Designing a nanobody against a hemerythrin-like protein

The target is a hemerythrin-like, metal-binding protein.

Target sequence: MAFLKWSESLSVHVTEIDEQHQKLIQLINTLHDAMLEKKGKEVLGKILDELAAYTVYHFSTEEKYMEQCGYPGLAFHKKEHDTFVGKVESLIQDYQANKLGITIELMTFLKDWVSNHIQITDKKYSDTFNKNGII

Starting nanobody, numbered sequentially along the chain: EVQLVESGGGLVQPGGSLTLSCAASGFTFSTYIMAWYRQAPGKKRELVAGVFRRDGFVYMDSVKGRFTISRDNAKNSVYLQMNSLRAEDTAVYYCAAISLSQRSLAYWGQGTLVTVSS

Modelled complex:
Amino acid sequence: MAFLKWSESLSVHVTEIDEQHQKLIQLINTLHDAMLEKKGKEVLGKILDELAAYTVYHFSTEEKYMEQCGYPGLAFHKKEHDTFVGKVESLIQDYQANKLGITIELMTFLKDWVSNHIQITDKKYSDTFNKNGII
Amino acid sequence: EVQLVESGGGLVQPGGSLTLSCAASGFTFSTYIMAWYRQAPGKKRELVAGVFRRDGFVYMDSVKGRFTISRDNAKNSVYLQMNSLRAEDTAVYYCAAISLSQRSLAYWGQGTLVTVSS
């Protein structure tokens, strides 16, 4: 069973973004499974770095579309993105310094944040994007 | 002053290969996501590949298995090895540096043209 499972209830009705959400979910599940399998620090660190790089790419995609559409919620949405990326950066720094392990509590935070962000904050842009031809 | 200087673009036949290089200066290279973007005529600029630290790779789906991004933190350089080139890979390729902590502080190079044509 996947730790975070894609379902149509997570769709934001934009094909490119739904695909990116599914890849983000896949990376979270890969990190979770590697933690449960007790993979070493280098393996977990590599997956965490990949998650960070993909998160920045994905958020940049959303923000670019919000700018193109003149989406009025851009400032609030970008603040949520910046807050999460800052948290991820802090976690990576602590992990690389041996101050933090990858735990189920950390994985639950990542899962819940991403799930809630998609279901609540991302869905708000769906209508605006679709009306501007981003589908 | 921040500078990103791309090189290695040119004309190549379908199925050919190119290596793009980007020399960076004026910032702490090792703390940035280094990336290649491209922009074809009439299209939006899109991410091709990115690398965070040495191991945090991102690739667009259409280039997976054909393109490889790498970075050398000692030389402040990032590279894009492009193999099995296709006509749809024709674009201006831009080197970018993206701060993980302040994503709005992205730096961009001037671009290098890659043309894939027989």

All structures and changes in binding here are computed predictions, and none has been checked by experiment.

1. What happens when the nanobody's Asp55, which rests on target Lys46, becomes Asn, and its Leu100, which lies against target Val85 and Glu89, becomes Phe? Predicted binding is much weaker, so the starting design remains the baseline. The mutant has no reliable placement on the target, leaving no contacts to show which swap is responsible.

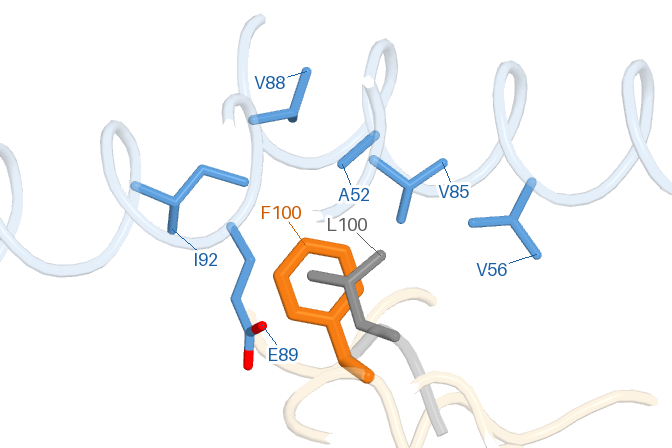
Leu100 to Phe overlaid on the baseline pose, with the old side chain gray, the new one orange, and target residues including Val85 and Glu89 blue. The close-ups each come from a single predicted structure, whose polar contacts are dashed; the discussion ignores those that don't recur across predictions.

2. Binder Phe52 touches target Asp49, Ala52 and Ile92, while binder Arg103 lies on target Val56 and Val85 and forms salt bridges with Glu63 and Asp82. How do Phe52 to Tyr and Arg103 to Lys fare together? They are predicted to impair binding severely, and no dependable pose emerges. Lysine keeps the charge but may not span two acids as arginine does, although neither swap is isolated here.

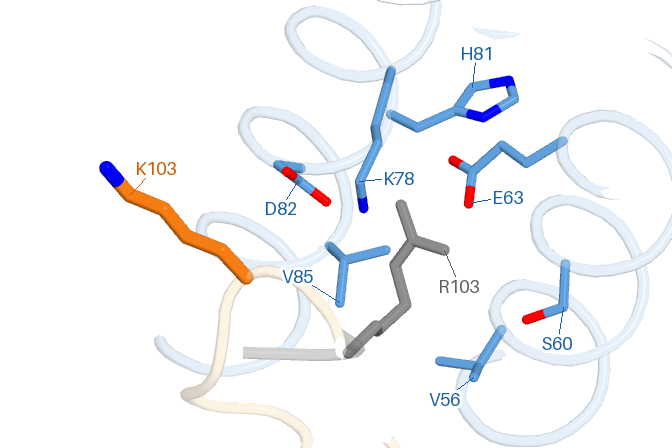
Arg103 to Lys overlaid on the baseline pose, near target Glu63, Asp82 and Val85.

3. Binder Gly56 only grazes target Asp49, Glu50 and Ala53. What if Gly56 to Ala accompanies a swap of the salt-bridging Arg103 to Leu? Predicted binding is far weaker, with no convincing complex. Leucine cannot pair with the target's acids, and alanine may restrict a loop that glycine leaves flexible, so either could contribute.

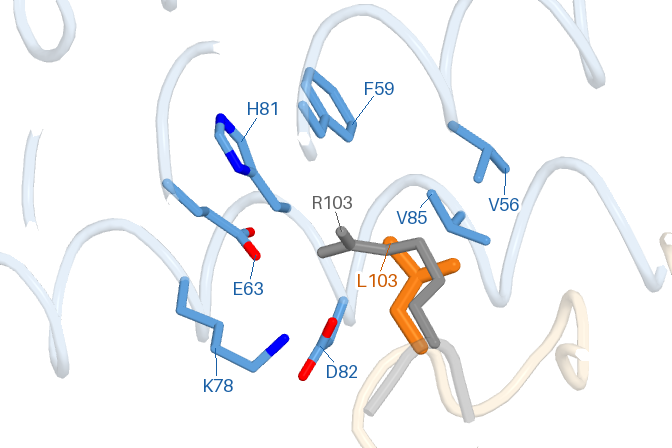
Arg103 to Leu, with target Val56, Glu63, Asp82 and Val85.

4. What comes of Phe52 to Arg and Leu100 to Val, which replace the binder side chains lying on target Ile92 and Val85, respectively? Predicted binding is weaker. Arg52 forms salt bridges with target Asp49 and Glu89 but leaves Ile92, and Val100 hardly reaches Val85. The pose shifts, and binder Arg53 loses its own bridge to Asp49. The new charge pairs apparently do not repay the lost packing.

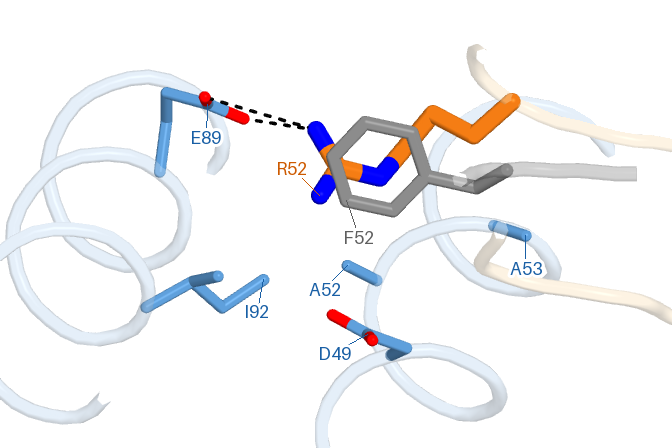
Phe52 to Arg, with target Asp49, Glu89 and Ile92.

5. Binder Arg53 has a salt bridge with target Asp49 and a hydrogen bond to Gln96, and binder Asp55 rests on target Lys46. What is the effect of Arg53 to Gly with Asp55 to Ser? Predicted binding is essentially unchanged, and the baseline stays. Gly53 only brushes Asp49, Ser55 still meets Lys46, and binder Arg54 gains a backbone hydrogen bond with Asp49. That bond may offset the losses, or the old contacts may be worth little.

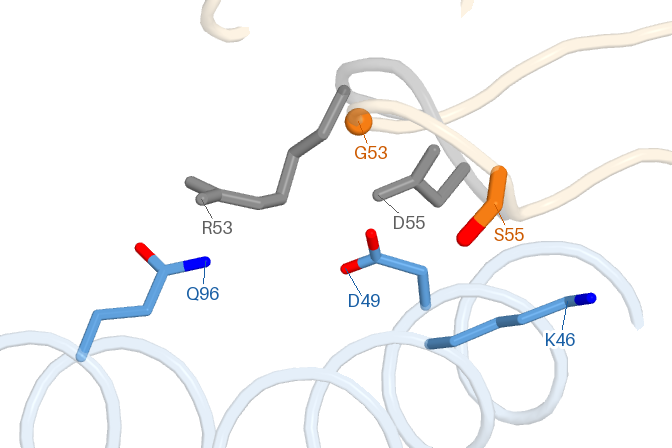
Arg53 to Gly and Asp55 to Ser, with target Lys46, Asp49 and Gln96.

6. How does the nanobody respond to Arg53 to Thr and Arg103 to Tyr, replacing the partner of target Asp49 and the partner of target Glu63 and Asp82? The pair is predicted to impair binding greatly, and the mutant cannot be placed with confidence. Since the previous mutant tolerates losing Arg53, position 103 is the likelier cause.

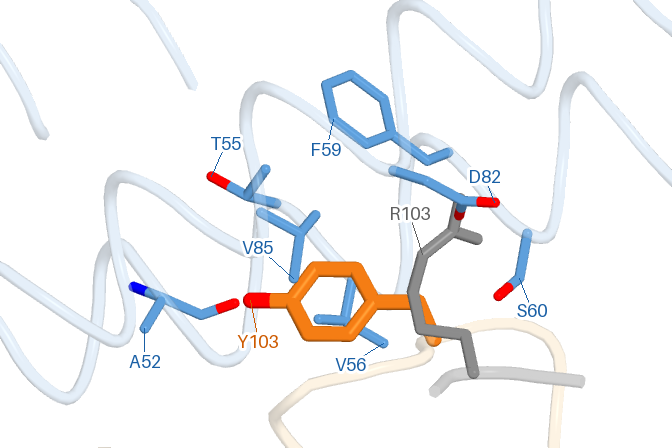
Arg103 to Tyr overlaid on the baseline pose, near target Val56, Asp82 and Val85.

7. What does Phe52 to His do by itself, where the binder's ring meets target Asp49, Ala52 and Ile92? Predicted binding is much weaker, with no trustworthy pose. Histidine is smaller and more polar than phenylalanine, so it probably covers the nonpolar Ala52 and Ile92 poorly.

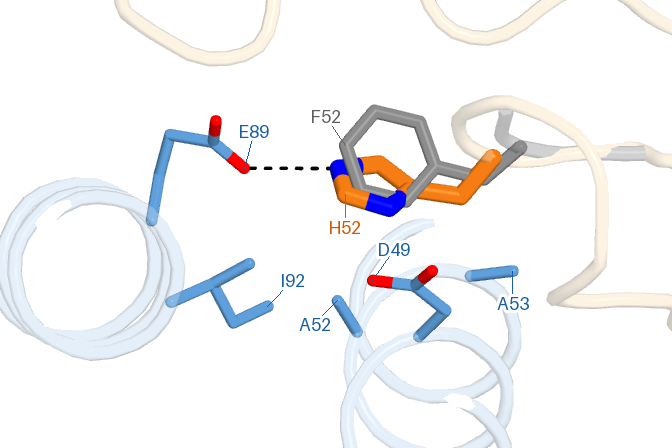
Phe52 to His, with target Asp49, Ala52 and Ile92.

8. Binder Arg103 pairs with target Glu63 and Asp82 but also sits near the target's positive Lys78. What follows from reversing its charge with Arg103 to Glu? This single swap is predicted to impair binding sharply. No reliable pose is available to inspect, but repulsion from two acids plausibly outweighs any attraction to the lysine.

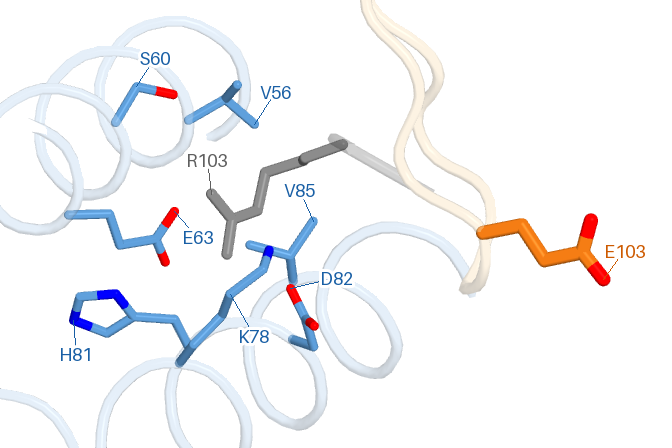
Arg103 to Glu overlaid on the baseline pose, near target Glu63, Lys78 and Asp82.

9. Binder Ser99 has no lasting contact with the target, whereas Phe52 covers target Asp49, Ala52 and Ile92. What about Ser99 to Arg with Phe52 to Tyr? Predicted binding is much stronger, and this mutant becomes the baseline. Tyr52 keeps the ring's contacts, and Arg99 forms a salt bridge with target Glu89. Elsewhere, binder Glu46 pairs with target Lys64 and binder Met60 meets target Tyr57, though binder Asp55 nears the like-charged target Asp49. The added charge pairs may explain the gain, but neither swap can be credited alone.

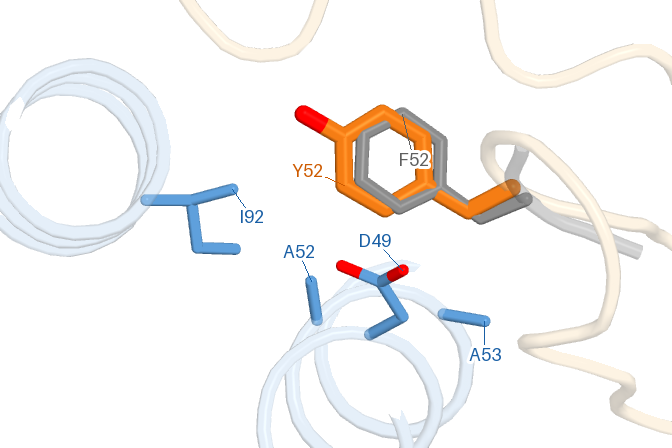
Phe52 to Tyr, with target Asp49, Ala52, Ala53 and Ile92.

10. Binder Ile33 leans on target Val56. Does Ile33 to Leu, which only moves a branch in the side chain, make a difference? It is predicted to improve binding and joins the baseline. Leu33 touches target Ala53 as well as Val56, and binder Leu100 now reaches Val56 too. Branching farther from the backbone seems to fit this nonpolar stretch of helix more closely.

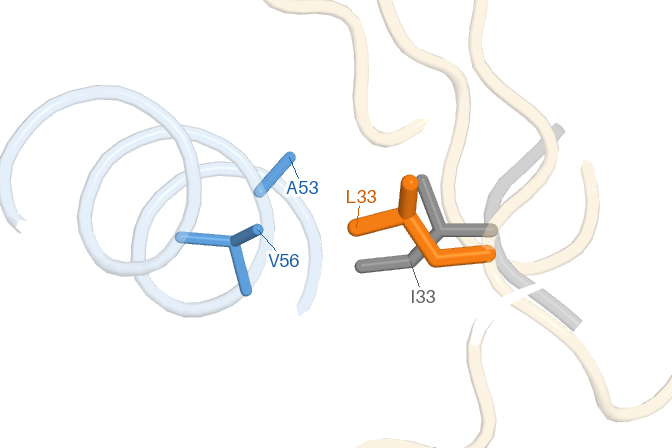
Ile33 to Leu, with target Ala53 and Val56.

11. Binder Phe57 skims target Glu50 and Ala53, while Arg103 still bridges to target Glu63 and Asp82, touches Val85 and lies near Lys78. Where do Phe57 to Val and Arg103 to Pro lead? Predicted binding is stronger, and both swaps are carried forward. Val57 makes only slight contact with Ala53, and Pro103 settles against Asp82 and Val85. Binder Ser104 gains a hydrogen bond to Asp82, binder Leu100 bonds backbone to backbone with target Gly86, and binder Leu47 meets target Ser60. Unlike the earlier replacements at 103, proline may stiffen the loop in a shape that repays the lost salt bridges. However, Val57 arrives with it, and the baseline has changed since those mutants.

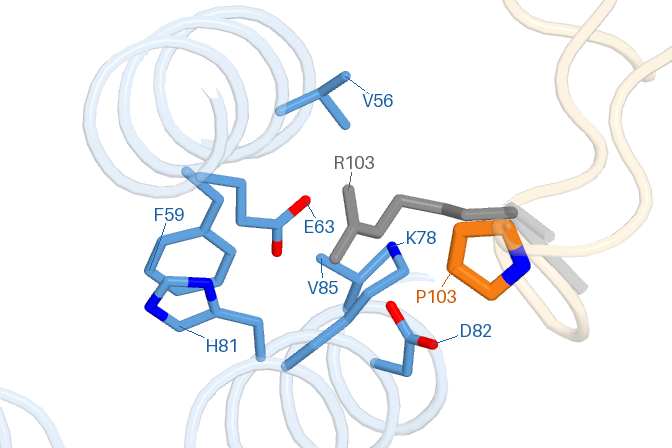
Arg103 to Pro, with target Glu63, Lys78, Asp82 and Val85.

12. Binder Tyr52 covers target Asp49, Ala52 and Ile92, and binder Asp55 rests on target Lys46 near Asp49. What do Tyr52 to Ile and Asp55 to Glu bring? Predicted binding is far weaker. Glu55 still touches Lys46, but Ile52 retains only Asp49. Binder Arg53 lets go of target Gln96, and the backbone bond to target Gly86 disappears. Isoleucine is nonpolar but probably lacks the ring's reach, though Glu55 may share the blame.

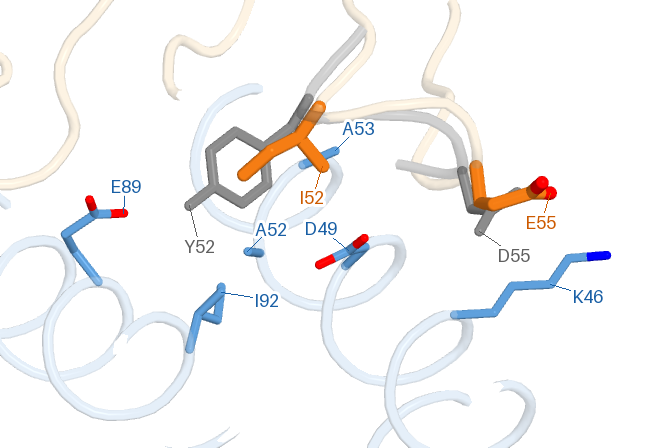
Tyr52 to Ile and Asp55 to Glu, with target Lys46, Asp49, Ala52 and Ile92.

13. Binder Leu100 lies against target Val85 and Glu89, with its backbone bonded to Gly86. What does Leu100 to Val do alone? It is predicted to impair binding heavily. Val100 touches target Val56, Val85 and Glu89, but the bond to Gly86 is gone. A shorter side chain that branches next to the backbone may keep the loop from seating properly.

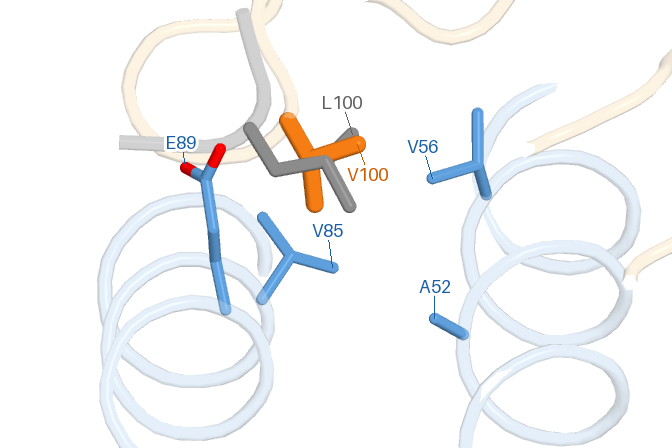
Leu100 to Val, with target Val56, Val85 and Glu89.

14. What results from Tyr52 to His and Arg53 to Tyr, at binder positions that share target Asp49 and reach target Ile92 and Gln96, respectively? Predicted binding is much weaker, and no credible pose is found. Histidine at 52 is the natural suspect, given its effect alone in mutant 7, but Tyr53 may also contribute.

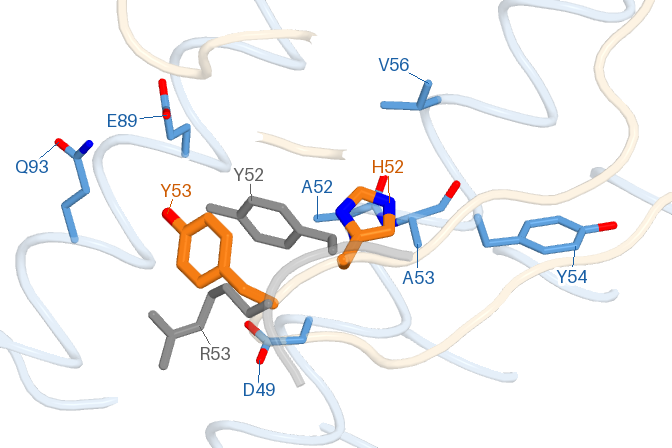
Tyr52 to His and Arg53 to Tyr overlaid on the baseline pose, near target Asp49, Ala52 and Glu89.

15. Binder Ser101 hydrogen-bonds to target Glu89, and Arg53 holds target Asp49 and Gln96. How does Ser101 to Arg with Arg53 to Asn compare? These swaps are predicted to impair binding greatly, leaving the placement uncertain. Arginine could pair with Glu89 in principle, but its bulk may disrupt the close bonding that serine allows. The role of Asn53 remains unresolved.

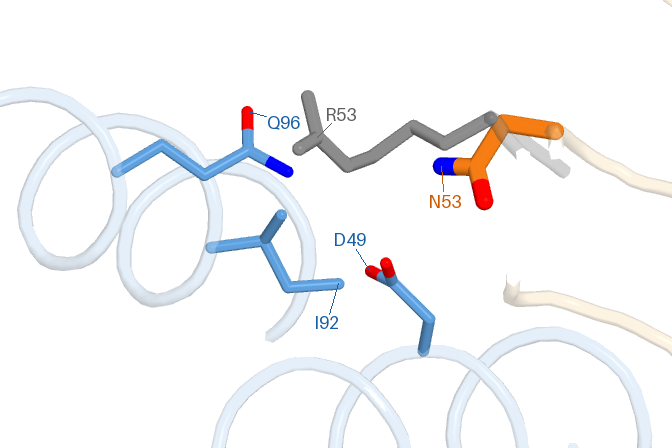
Arg53 to Asn, with target Asp49, Ile92 and Gln96.

16. Binder Tyr59 scarcely meets target Tyr57, and binder Ser104 hydrogen-bonds to target Asp82. What happens with Tyr59 to Asp and Ser104 to Ile? Predicted binding is far weaker, without a dependable pose. Isoleucine has no hydroxyl to offer Asp82, and losing Tyr59 might unsettle the nanobody itself, but the two effects cannot be separated.

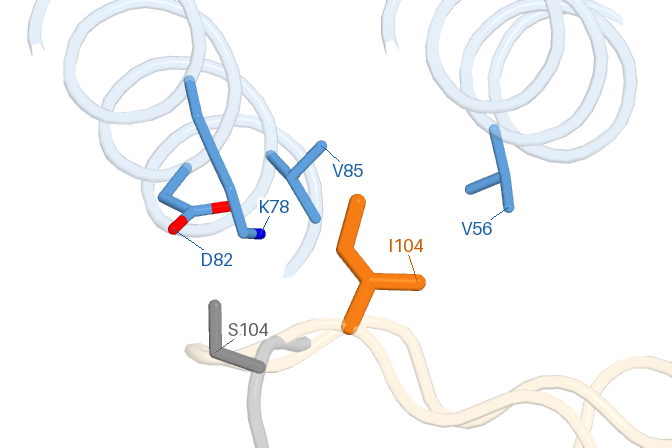
Ser104 to Ile, with target Lys78, Asp82 and Val85.

The best design overall is mutant 11, whose predicted binding is much stronger than that of the start. It carries Ile33 to Leu, Phe52 to Tyr, Phe57 to Val, Ser99 to Arg and Arg103 to Pro.

Final sequence: EVQLVESGGGLVQPGGSLTLSCAASGFTFSTYLMAWYRQAPGKKRELVAGVYRRDGVVYMDSVKGRFTISRDNAKNSVYLQMNSLRAEDTAVYYCAAIRLSQPSLAYWGQGTLVTVSS

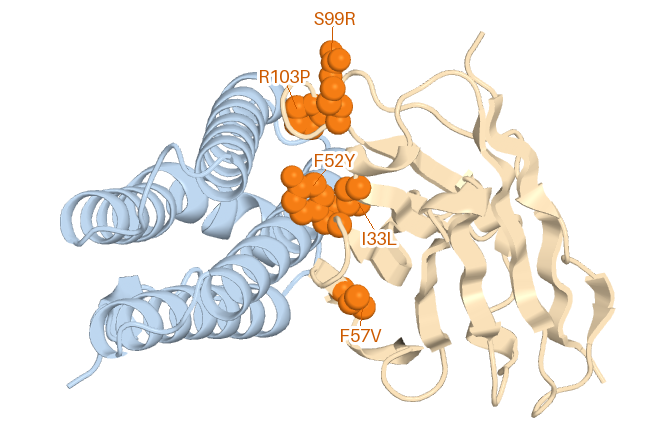
The final complex, with the target pale blue, the binder pale orange, and side chains that differ from the start as orange spheres.

Against this target's helices, the predictions favor a binder with a large aromatic ring, Phe or Tyr, at 52 over target Ala52 and Ile92. They favor leucine at 33 against target Ala53 and Val56, and leucine at 100 against target Val85 and Glu89. Small serines at binder positions 101 and 104 supply hydrogen bonds to target Glu89 and Asp82, while binder Leu47, Val58 and Met60, never varied, gather around target Tyr57.

Position 103 suits either arginine, which pairs with the target's acids, or proline, which does better in the company of Val57. Arg99 arrives with a large predicted gain, although its salt bridge is not among the final design's steady contacts. Arg53 looks well connected, yet one mutant loses it at no evident cost.

The predictions argue most directly against His at 52, Val at 100 and Glu at 103, each tested alone. Arg or Ile at 52, Phe at 100, Lys, Leu or Tyr at 103, and bulky replacements for the two serines also look unfavorable, though each is seen only alongside another swap.